Designing a minibinder against a ribonuclease P protein

The binder covers an arginine-rich surface of the ribonuclease P protein component from a Planctomycetota bacterium, made up of a helix, neighbouring strands and loops. All structures and binding effects described here come from computation, and none is an experimental finding.

Target sequence: MQPSPTDLRFPLARHRLNGAGFQRAYRHGRRARGSSFTVVVHPNGLKVRRMGLSVGKRCWKSAVRRNRVRRVFREAFRLVQAQLPQGIDVVLIASTPRLEPDLHLIQSDLNKLGWKAWRRYHEAHPELGSSETDG

Starting binder, 72 residues: SREERIDRAIAELIEMLLADDDPEVRRIARKARAARTAEEKILHFEYLVFEYGGLSEKADDKLREIYDLMAQ

In silico complex, binder last:
């Protein structure tokens, strides 16, 4: 039986980072900055990846535009998350107001920046091991 | 002391934000200045990150310094 598109989606509640978790990941995680957004990662001790997303009012004045940007970032996360390290919370900070969201570009950057931030996390926490396991 | 270093780093971040071109950033900086505790001040900075629209790289680096001091 082939998975349907619904099977590839993750429930929002299970993969959504709550406010306390968002804050914890941002405070204690490690970041990687890209040209369009920043990724912060922090281990969560779970078997799922969760995403917190900041789409700033400074950069997108319209709530409709912010919701559109959120939708594209959530879809990018949904499509990429299996390639990221298991059990991480990911905080995405979208801060480039003039760039139209491009799903393929965001997917590519999310993968690159997620792994870069994770390597920085391990460099800051050498007790977690230096295994070359990519995911 | 560590608390004094945290308070100084917070004050420095507030000064950066008071100099920001955006009136909303300056408004939040004034609220952070008026808040009583370091944690309350930090929550105002986090509003800028989480809801309003990120910090400059220099301001974000200062906020990271504050977190590192708090974590020891």
């Amino acid at each position: 039986m082939q998975p349907s598109p619904t099977d590839l989606r993750f429930p929002l509640a299970r993969h959504r980072l709550n406010g306390a978790g968002f804050q914890r990941a941002y405070r204690h995680g490690r970041r990687a900055r890209g040209s369009s957004f920043t990724v912060v990662v922090h281990p969560n001790g779970l078997k799922v990846r969760r995403m917190g997303l900041s789409v700033g009012k400074r950069c997108w004045k319209s709530a409709v535009r912010r919701n559109r940007v959120r939708r594209v970032f959530r879809e990018a996360f949904r499509l990429v998350q299996a390639q990221l390290p298991q059990g991480i919370d990911v905080v995405l900070i979208a801060s480039t107001p003039r760039l139209e969201p491009d799903l393929h570009l965001i997917q590519s950057d999310l993968n690159k920046l997620g792994w870069k931030a994770w390597r920085r996390y391990h460099e800051a926490h050498p007790e977690l091991g230096s295994s070359e396991t990519d995911g | 002391s560590r608390e004094e270093r945290i308070d100084r780093a917070i004050a420095e971040l507030i000064e950066m934000l008071l100099a920001d071109d955006d009136p909303e950033v300056r408004r939040i900086a004034r609220k952070a200045r008026a808040a009583r505790t370091a944690e309350e001040k930090i929550l105002h900075f986090e509003y800028l990150v989480f809801e309003y629209g990120g910090l400059s790289e220099k301001a974000d680096d200062k906020l990271r310094e504050i977190y590192d001091l708090m974590a020891q």

The binder meets this surface mainly through its third and fourth helices and an earlier loop. Each round makes one or more replacements in the binder and compares the result with the reference, meaning the best design so far.

1. Does S56P render the binder less effective at binding the target? No, it is predicted to be about equally effective. Ser56, in a binder loop, has no lasting contact with the target, and proline only grazes target Arg58. The loop seems to tolerate a more rigid residue here, and the starting design remains the reference.

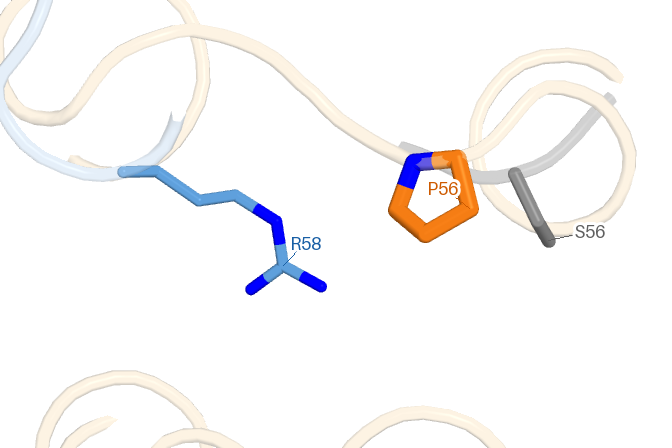
S56P is shown near target Arg58, with the old side chain in gray, the new one in orange and target residues in blue. These views use one predicted model apiece and draw its polar contacts as dashes; the text goes by what most predictions agree on, which may be fewer bonds.

2. How does predicted affinity change with R64Q? It rises. Arg64, on the binder's fourth helix, hydrogen-bonds to the backbone of target Tyr26, Arg27 and Gly29, but brings its positive charge close to target Arg30 and Arg31. Neutral glutamine instead lies against Arg31 and hydrogen-bonds to it. Relief from repulsion probably outweighs the lost backbone bonds. R64Q enters the reference.

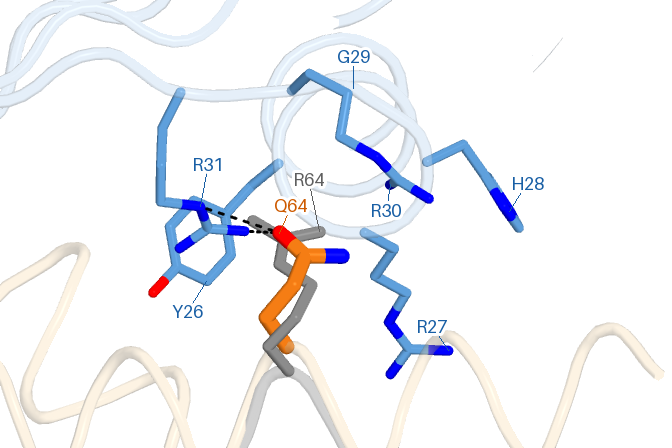
R64Q is shown with the target stretch from Tyr26 to Arg31.

3. Does E57L/D61E compromise recognition of the target? Yes, predicted recognition suffers. Glu57 and Asp61, on the fourth helix, each form a salt bridge with target Arg33. Leucine still touches that arginine but cannot pair with its charge, while the longer Glu61 finds no stable partner. Binder Val49 and Tyr52 also lose their packing against target Ile93 and Lys57, respectively. Weaker charge pairing may explain the decline, though neither replacement can be singled out. Neither is kept.

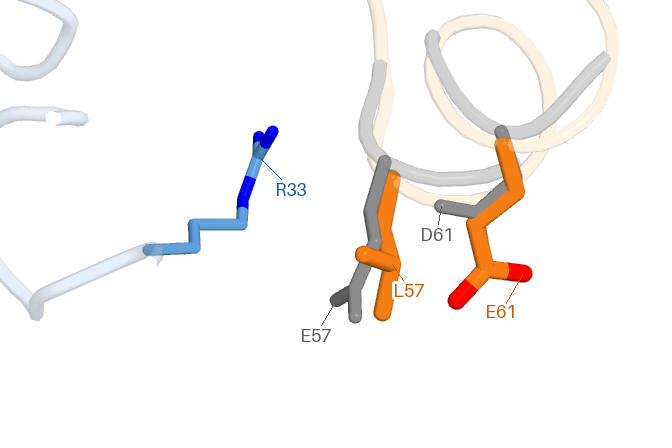
E57L/D61E is shown beside target Arg33.

4. Does E46P/D60S make the binder less effective? Yes, far less effective in the prediction. Glu46, on the third helix, hydrogen-bonds to target Gln23 and forms a salt bridge with target Arg27, whereas proline merely rests against Gln23 and may strain the helix. Asp60, on the fourth helix, hydrogen-bonds to target Tyr26 and pairs with target Arg31 and Arg33, whereas serine hardly reaches Arg31. A new salt bridge from binder Asp21 to target Arg58 does not compensate. Either lost acid could be responsible, and the reference stands.

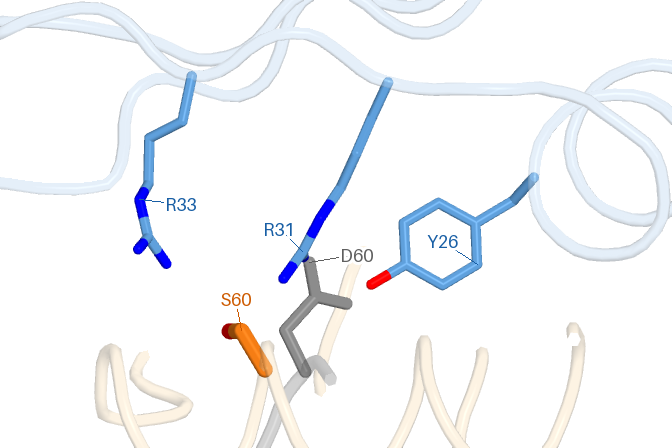
D60S is shown with target Tyr26, Arg31 and Arg33.

5. Describe the change in predicted affinity resulting from E57D. It holds roughly steady. Aspartate is shorter than glutamate, yet it keeps both the packing and the salt bridge with target Arg33. Either acid appears able to reach this flexible partner, and the reference retains Glu57.

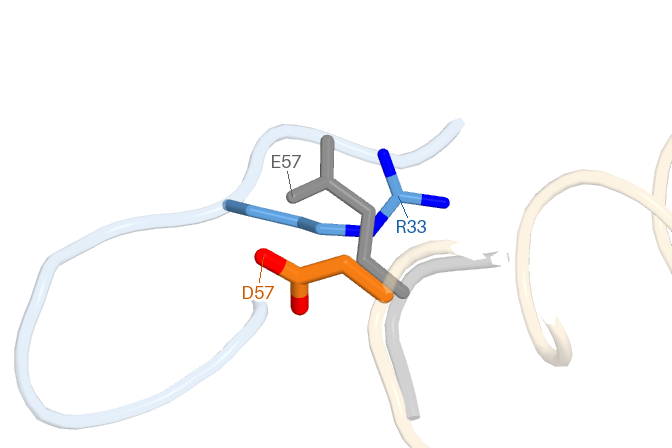
E57D is shown beside target Arg33.

6. Does F50H compromise recognition of the target? No, modelled recognition is essentially unaffected. Phe50, on the third helix, sits against target Phe22, Gln23 and Tyr26 and makes a backbone hydrogen bond to target Ser54. Histidine keeps only the Phe22 contact, and binder Val49 loses touch with target Ile93. That these losses cost so little suggests the phenyl ring is dispensable. The reference is unchanged.

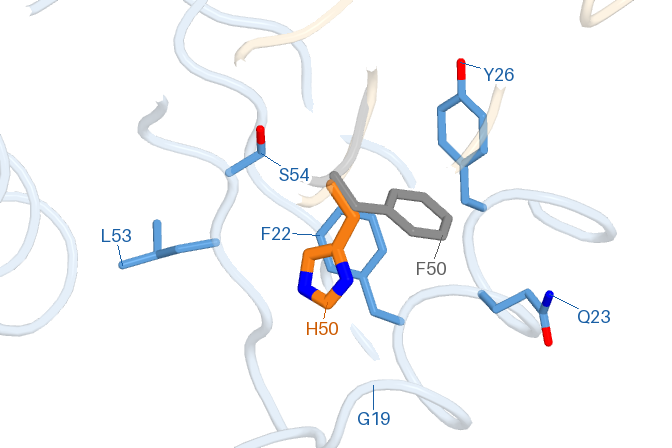
F50H is shown among target Gly19, Phe22, Gln23, Tyr26, Leu53 and Ser54.

7. Does F50M render the binder less effective at binding the target? No, it is predicted to be more effective. Methionine gives up the ring's contacts with target Gln23 and Tyr26, but keeps Phe22 and the backbone bond to Ser54, and newly reaches target Gly19. Binder Glu46 also settles against Gln23. A flexible, nonpolar chain may fit the space beside the small glycine better than either ring does. F50M is carried forward with R64Q.

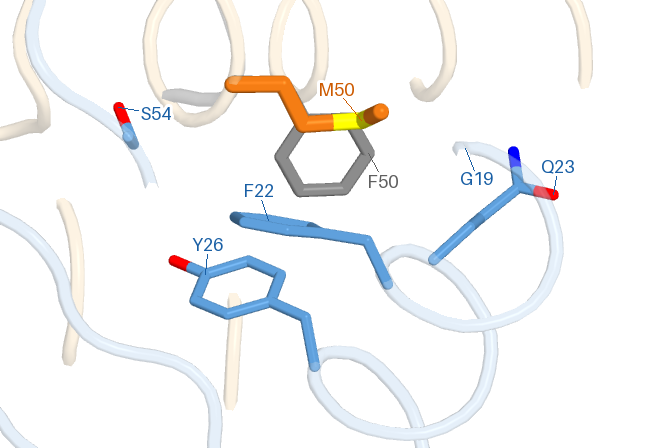
F50M is shown among target Gly19, Phe22, Gln23, Tyr26 and Ser54.

8. What happens to predicted affinity with I42W/E46N? It falls sharply. Ile42, on the third helix, only brushes target Arg27, and tryptophan finds no consistent contact. Asn46 touches target Gln23 but lacks glutamate's hydrogen bond to it and its salt bridge with Arg27. Binder Glu39 and Glu57 also lose their salt bridges to target Arg27 and Arg33, respectively. Leaving Arg27 without acidic partners is a plausible cause, although the bulky tryptophan may contribute. The pair is dropped.

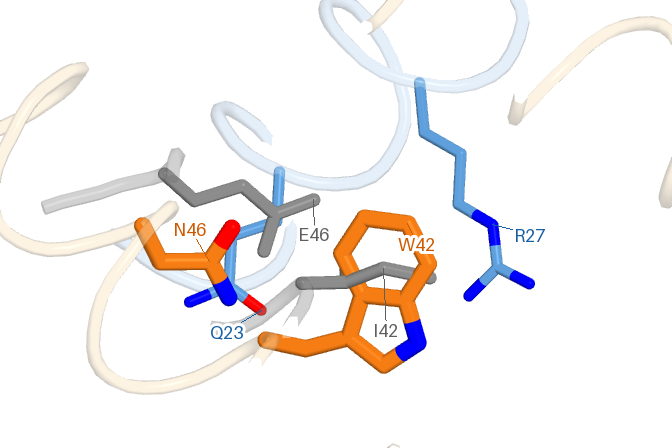
I42W/E46N is shown with target Gln23 and Arg27.

9. Does E51G compromise recognition of the target? No, predicted recognition stays about the same. In the reference, Glu51 of the third helix only skims target Ser54, Gly56 and Lys57, and glycine keeps a faint contact with Gly56. The side chain seems to contribute little, and the reference stays as it is.

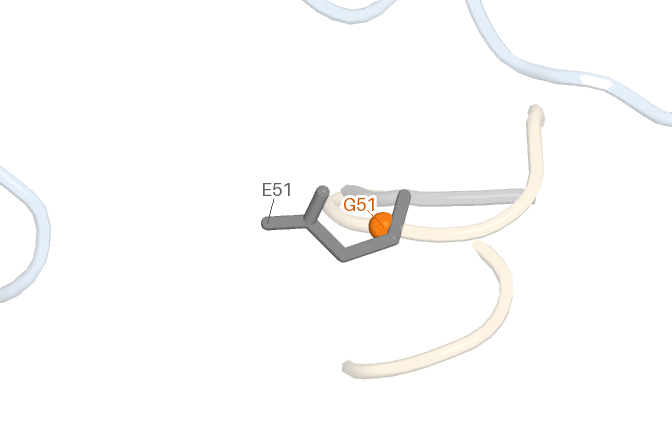
E51G is shown with no target residue close enough to be drawn.

10. Does R8A/L63A make the binder less effective? No, the prediction makes it more effective. Position 8, on the first helix, has no sustained target contact as either residue. Leu63, on the fourth helix, presses against target Tyr26, which alanine scarcely reaches. Binder Glu46 also loses its packing on target Gln23, and binder Glu57 its salt bridge with target Arg33. The contacts do not explain the gain. Less positive charge or less crowding might help, but the replacements are not tested separately. Both join the reference.

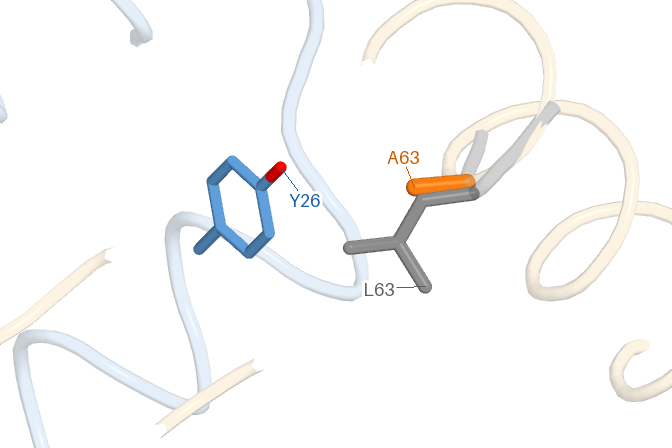
L63A is shown beside target Tyr26.

11. Describe the change in predicted affinity resulting from E46M/Q64S. It drops steeply. Met46 lies against target Gln23 and Tyr26 but forfeits glutamate's hydrogen bond to Gln23 and salt bridge with Arg27. Gln64 rests against target Arg30 and Arg31 in the reference, and the shorter serine barely reaches them. Added packing seems a poor exchange for these losses, though their separate costs are unknown. Neither replacement is kept.

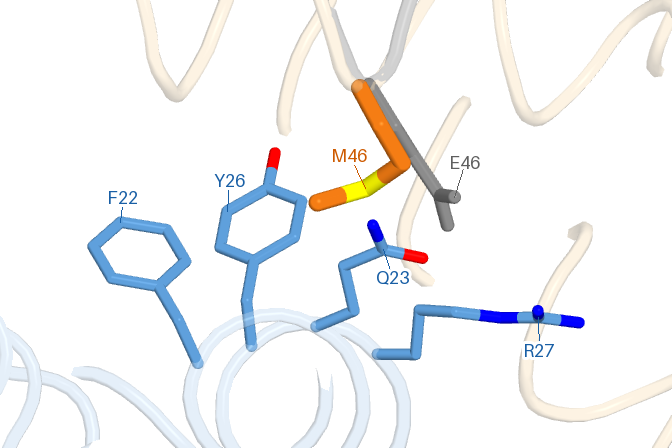
E46M is shown with target Phe22, Gln23, Tyr26 and Arg27.

12. Does Y67W compromise recognition of the target? Yes, predicted recognition is severely compromised. Tyr67, on the fourth helix, lies against target Tyr26 and Arg27, and so does tryptophan. Elsewhere, binder Asp60 loses its hydrogen bond to Tyr26 and binder Asp22 its salt bridge with target Arg58, while binder Glu46 and Gly54 gain contacts. The larger ring may shift the binder's seating. The reference keeps tyrosine.

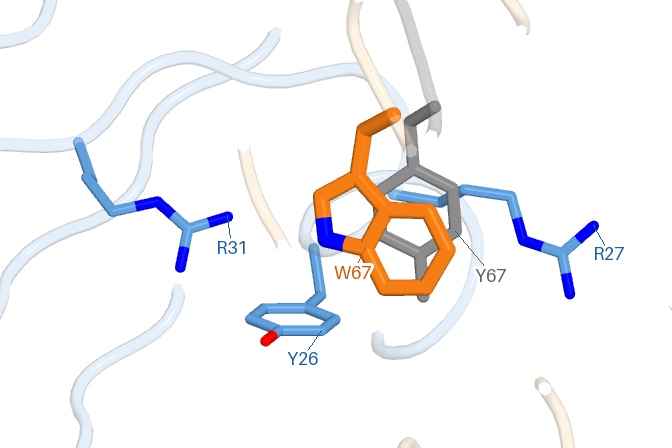
Y67W is shown with target Tyr26, Arg27 and Arg31.

13. Does Y67E render the binder less effective at binding the target? Yes, it is predicted to be far less effective. The variant cannot be placed reliably on the target, so its contacts are unknown. An acid might seem suited to target Arg27, but it removes the ring that covers this residue and target Tyr26, and that flat surface probably matters more. The replacement is discarded.

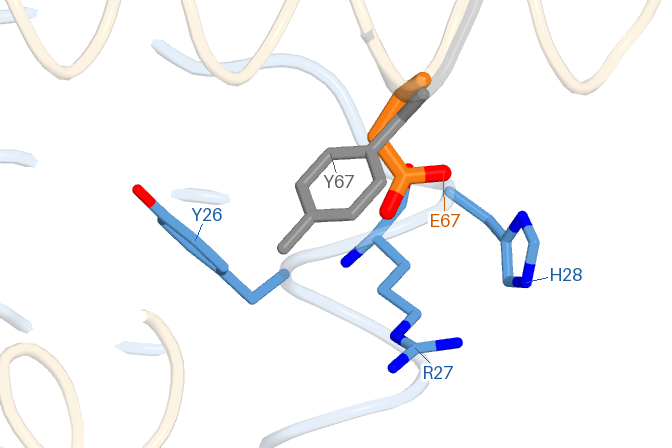
Y67E is shown laid onto the reference pose, near target Tyr26, Arg27 and His28.

14. How does predicted affinity respond to E51N/Y67H? It falls a long way. Asn51, like glutamate, just grazes target Gly56 and Lys57, and His67 still meets target Tyr26 and Arg27. However, binder Asp22 loses its salt bridge with target Arg58, and binder Tyr52 its backbone hydrogen bond with Lys57. Since position 51 tolerates glycine, the smaller, more polar ring at 67 is the likelier cause, though this pair cannot prove it. The reference stands.

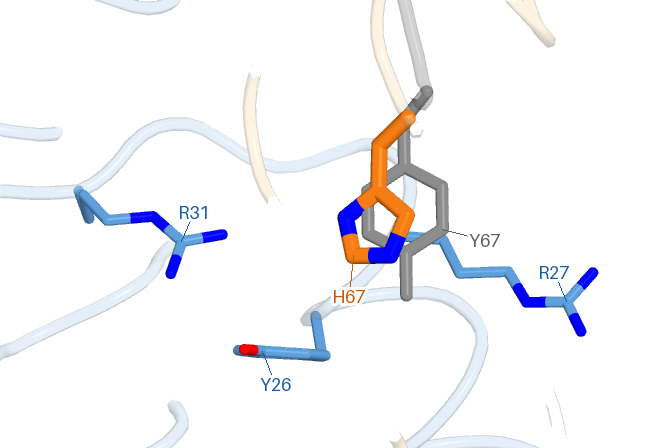
Y67H is shown with target Tyr26, Arg27 and Arg31.

15. Does D20P/Y67F compromise recognition of the target? Yes, modelled recognition is much poorer. Asp20, in a binder loop, forms a salt bridge with target Arg58, while proline has no lasting contact. Phe67 preserves tyrosine's packing against target Tyr26 and Arg27. Despite some new contacts from binder Glu46 and Glu51, binder Met50 leaves target Gly19, Tyr52 loses its backbone bond to target Lys57, and Asp60 loses its hydrogen bond to Tyr26. The lost charge or a stiffened loop could disturb the fit. The pair is not adopted.

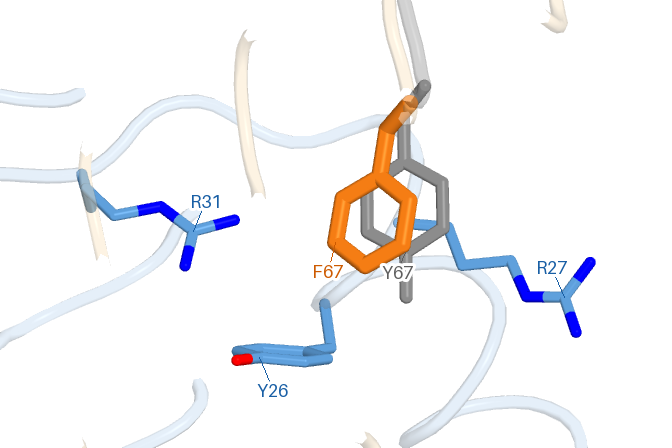
Y67F is shown with target Tyr26, Arg27 and Arg31.

16. Does Y67F alone make the binder less effective? No, it is predicted to be about as effective. Phenylalanine covers target Tyr26 and Arg27 as tyrosine does, and binder Glu46 gains packing against target Gln23. The hydroxyl appears unnecessary, which points to D20P, alone or in combination, as the cause of the previous round's decline. Tyr67 remains in the reference.

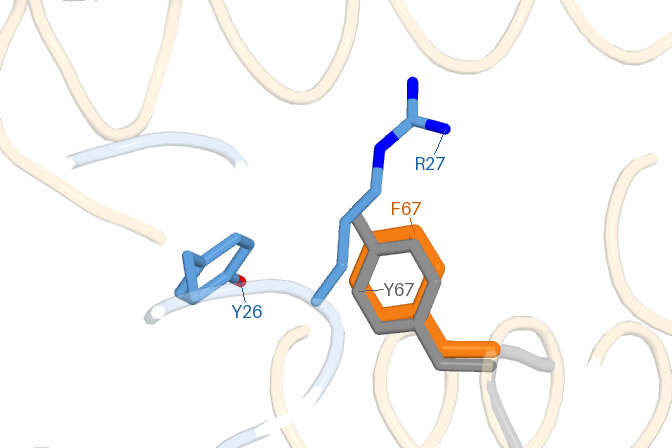
Y67F is shown with target Tyr26 and Arg27.

17. Describe the change in predicted affinity resulting from G53M. It falls sharply. Gly53, in the loop after the third helix, lightly touches target Ser54, Gly56, Arg58 and Ala94. Methionine lies against Arg58 but loses the other close approaches. The loop may need glycine's small size or backbone freedom to sit near the target. Glycine stays.

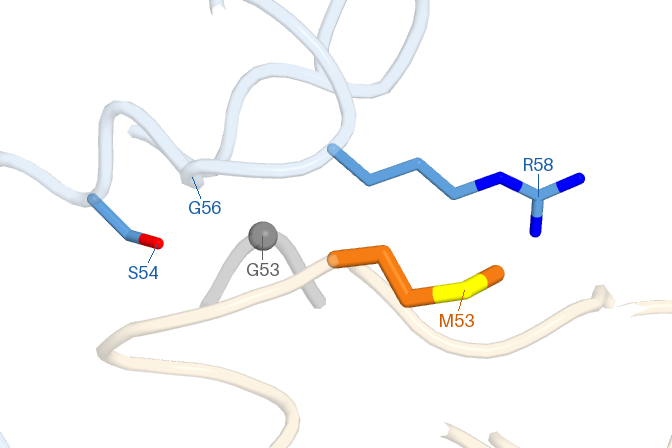
G53M is shown with target Ser54, Gly56 and Arg58.

The best design overall is the reference from round 10, carrying R8A/F50M/L63A/R64Q. It is predicted to bind far better than the starting design, and its interface is modelled with confidence.

Final binder: SREERIDAAIAELIEMLLADDDPEVRRIARKARAARTAEEKILHFEYLVMEYGGLSEKADDKAQEIYDLMAQ

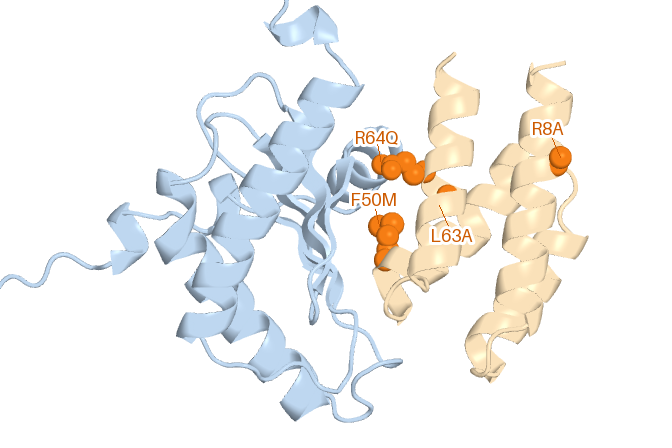
The final complex is shown with the target in pale blue, the binder in pale orange and the side chains that differ from the start as orange spheres.

For this target, the predictions favor acidic binder side chains facing the arginines: Asp20 and Asp22 at Arg58, Glu39 and Glu46 at Arg27, Asp60 at Arg31 and Arg33, Asp61 at Arg33, and Asp68 at Arg30. Every variant that replaces Asp20, Glu46 or Asp60 fares much worse, although each carries a second replacement. At position 64, beside target Arg30 and Arg31, neutral glutamine is favored over arginine.

Among those charges, the predictions favor closely fitted packing: binder Val49 against target Phe22 and Tyr26, flexible Met50 against target Gly19 and Phe22, and tyrosine or phenylalanine at 67 against target Tyr26 and Arg27. Binder Tyr52 holds target Lys57 and Arg58 through packing and backbone hydrogen bonds, with glycine favored next to it at 53. Positions 51 and 56 tolerate the single replacements tried, and 57 accepts either acid. The predictions argue against positive charge facing the arginine cluster, removal of the acids at 20, 46 and 60, bulk at 53, and tryptophan, glutamate or probably histidine at 67.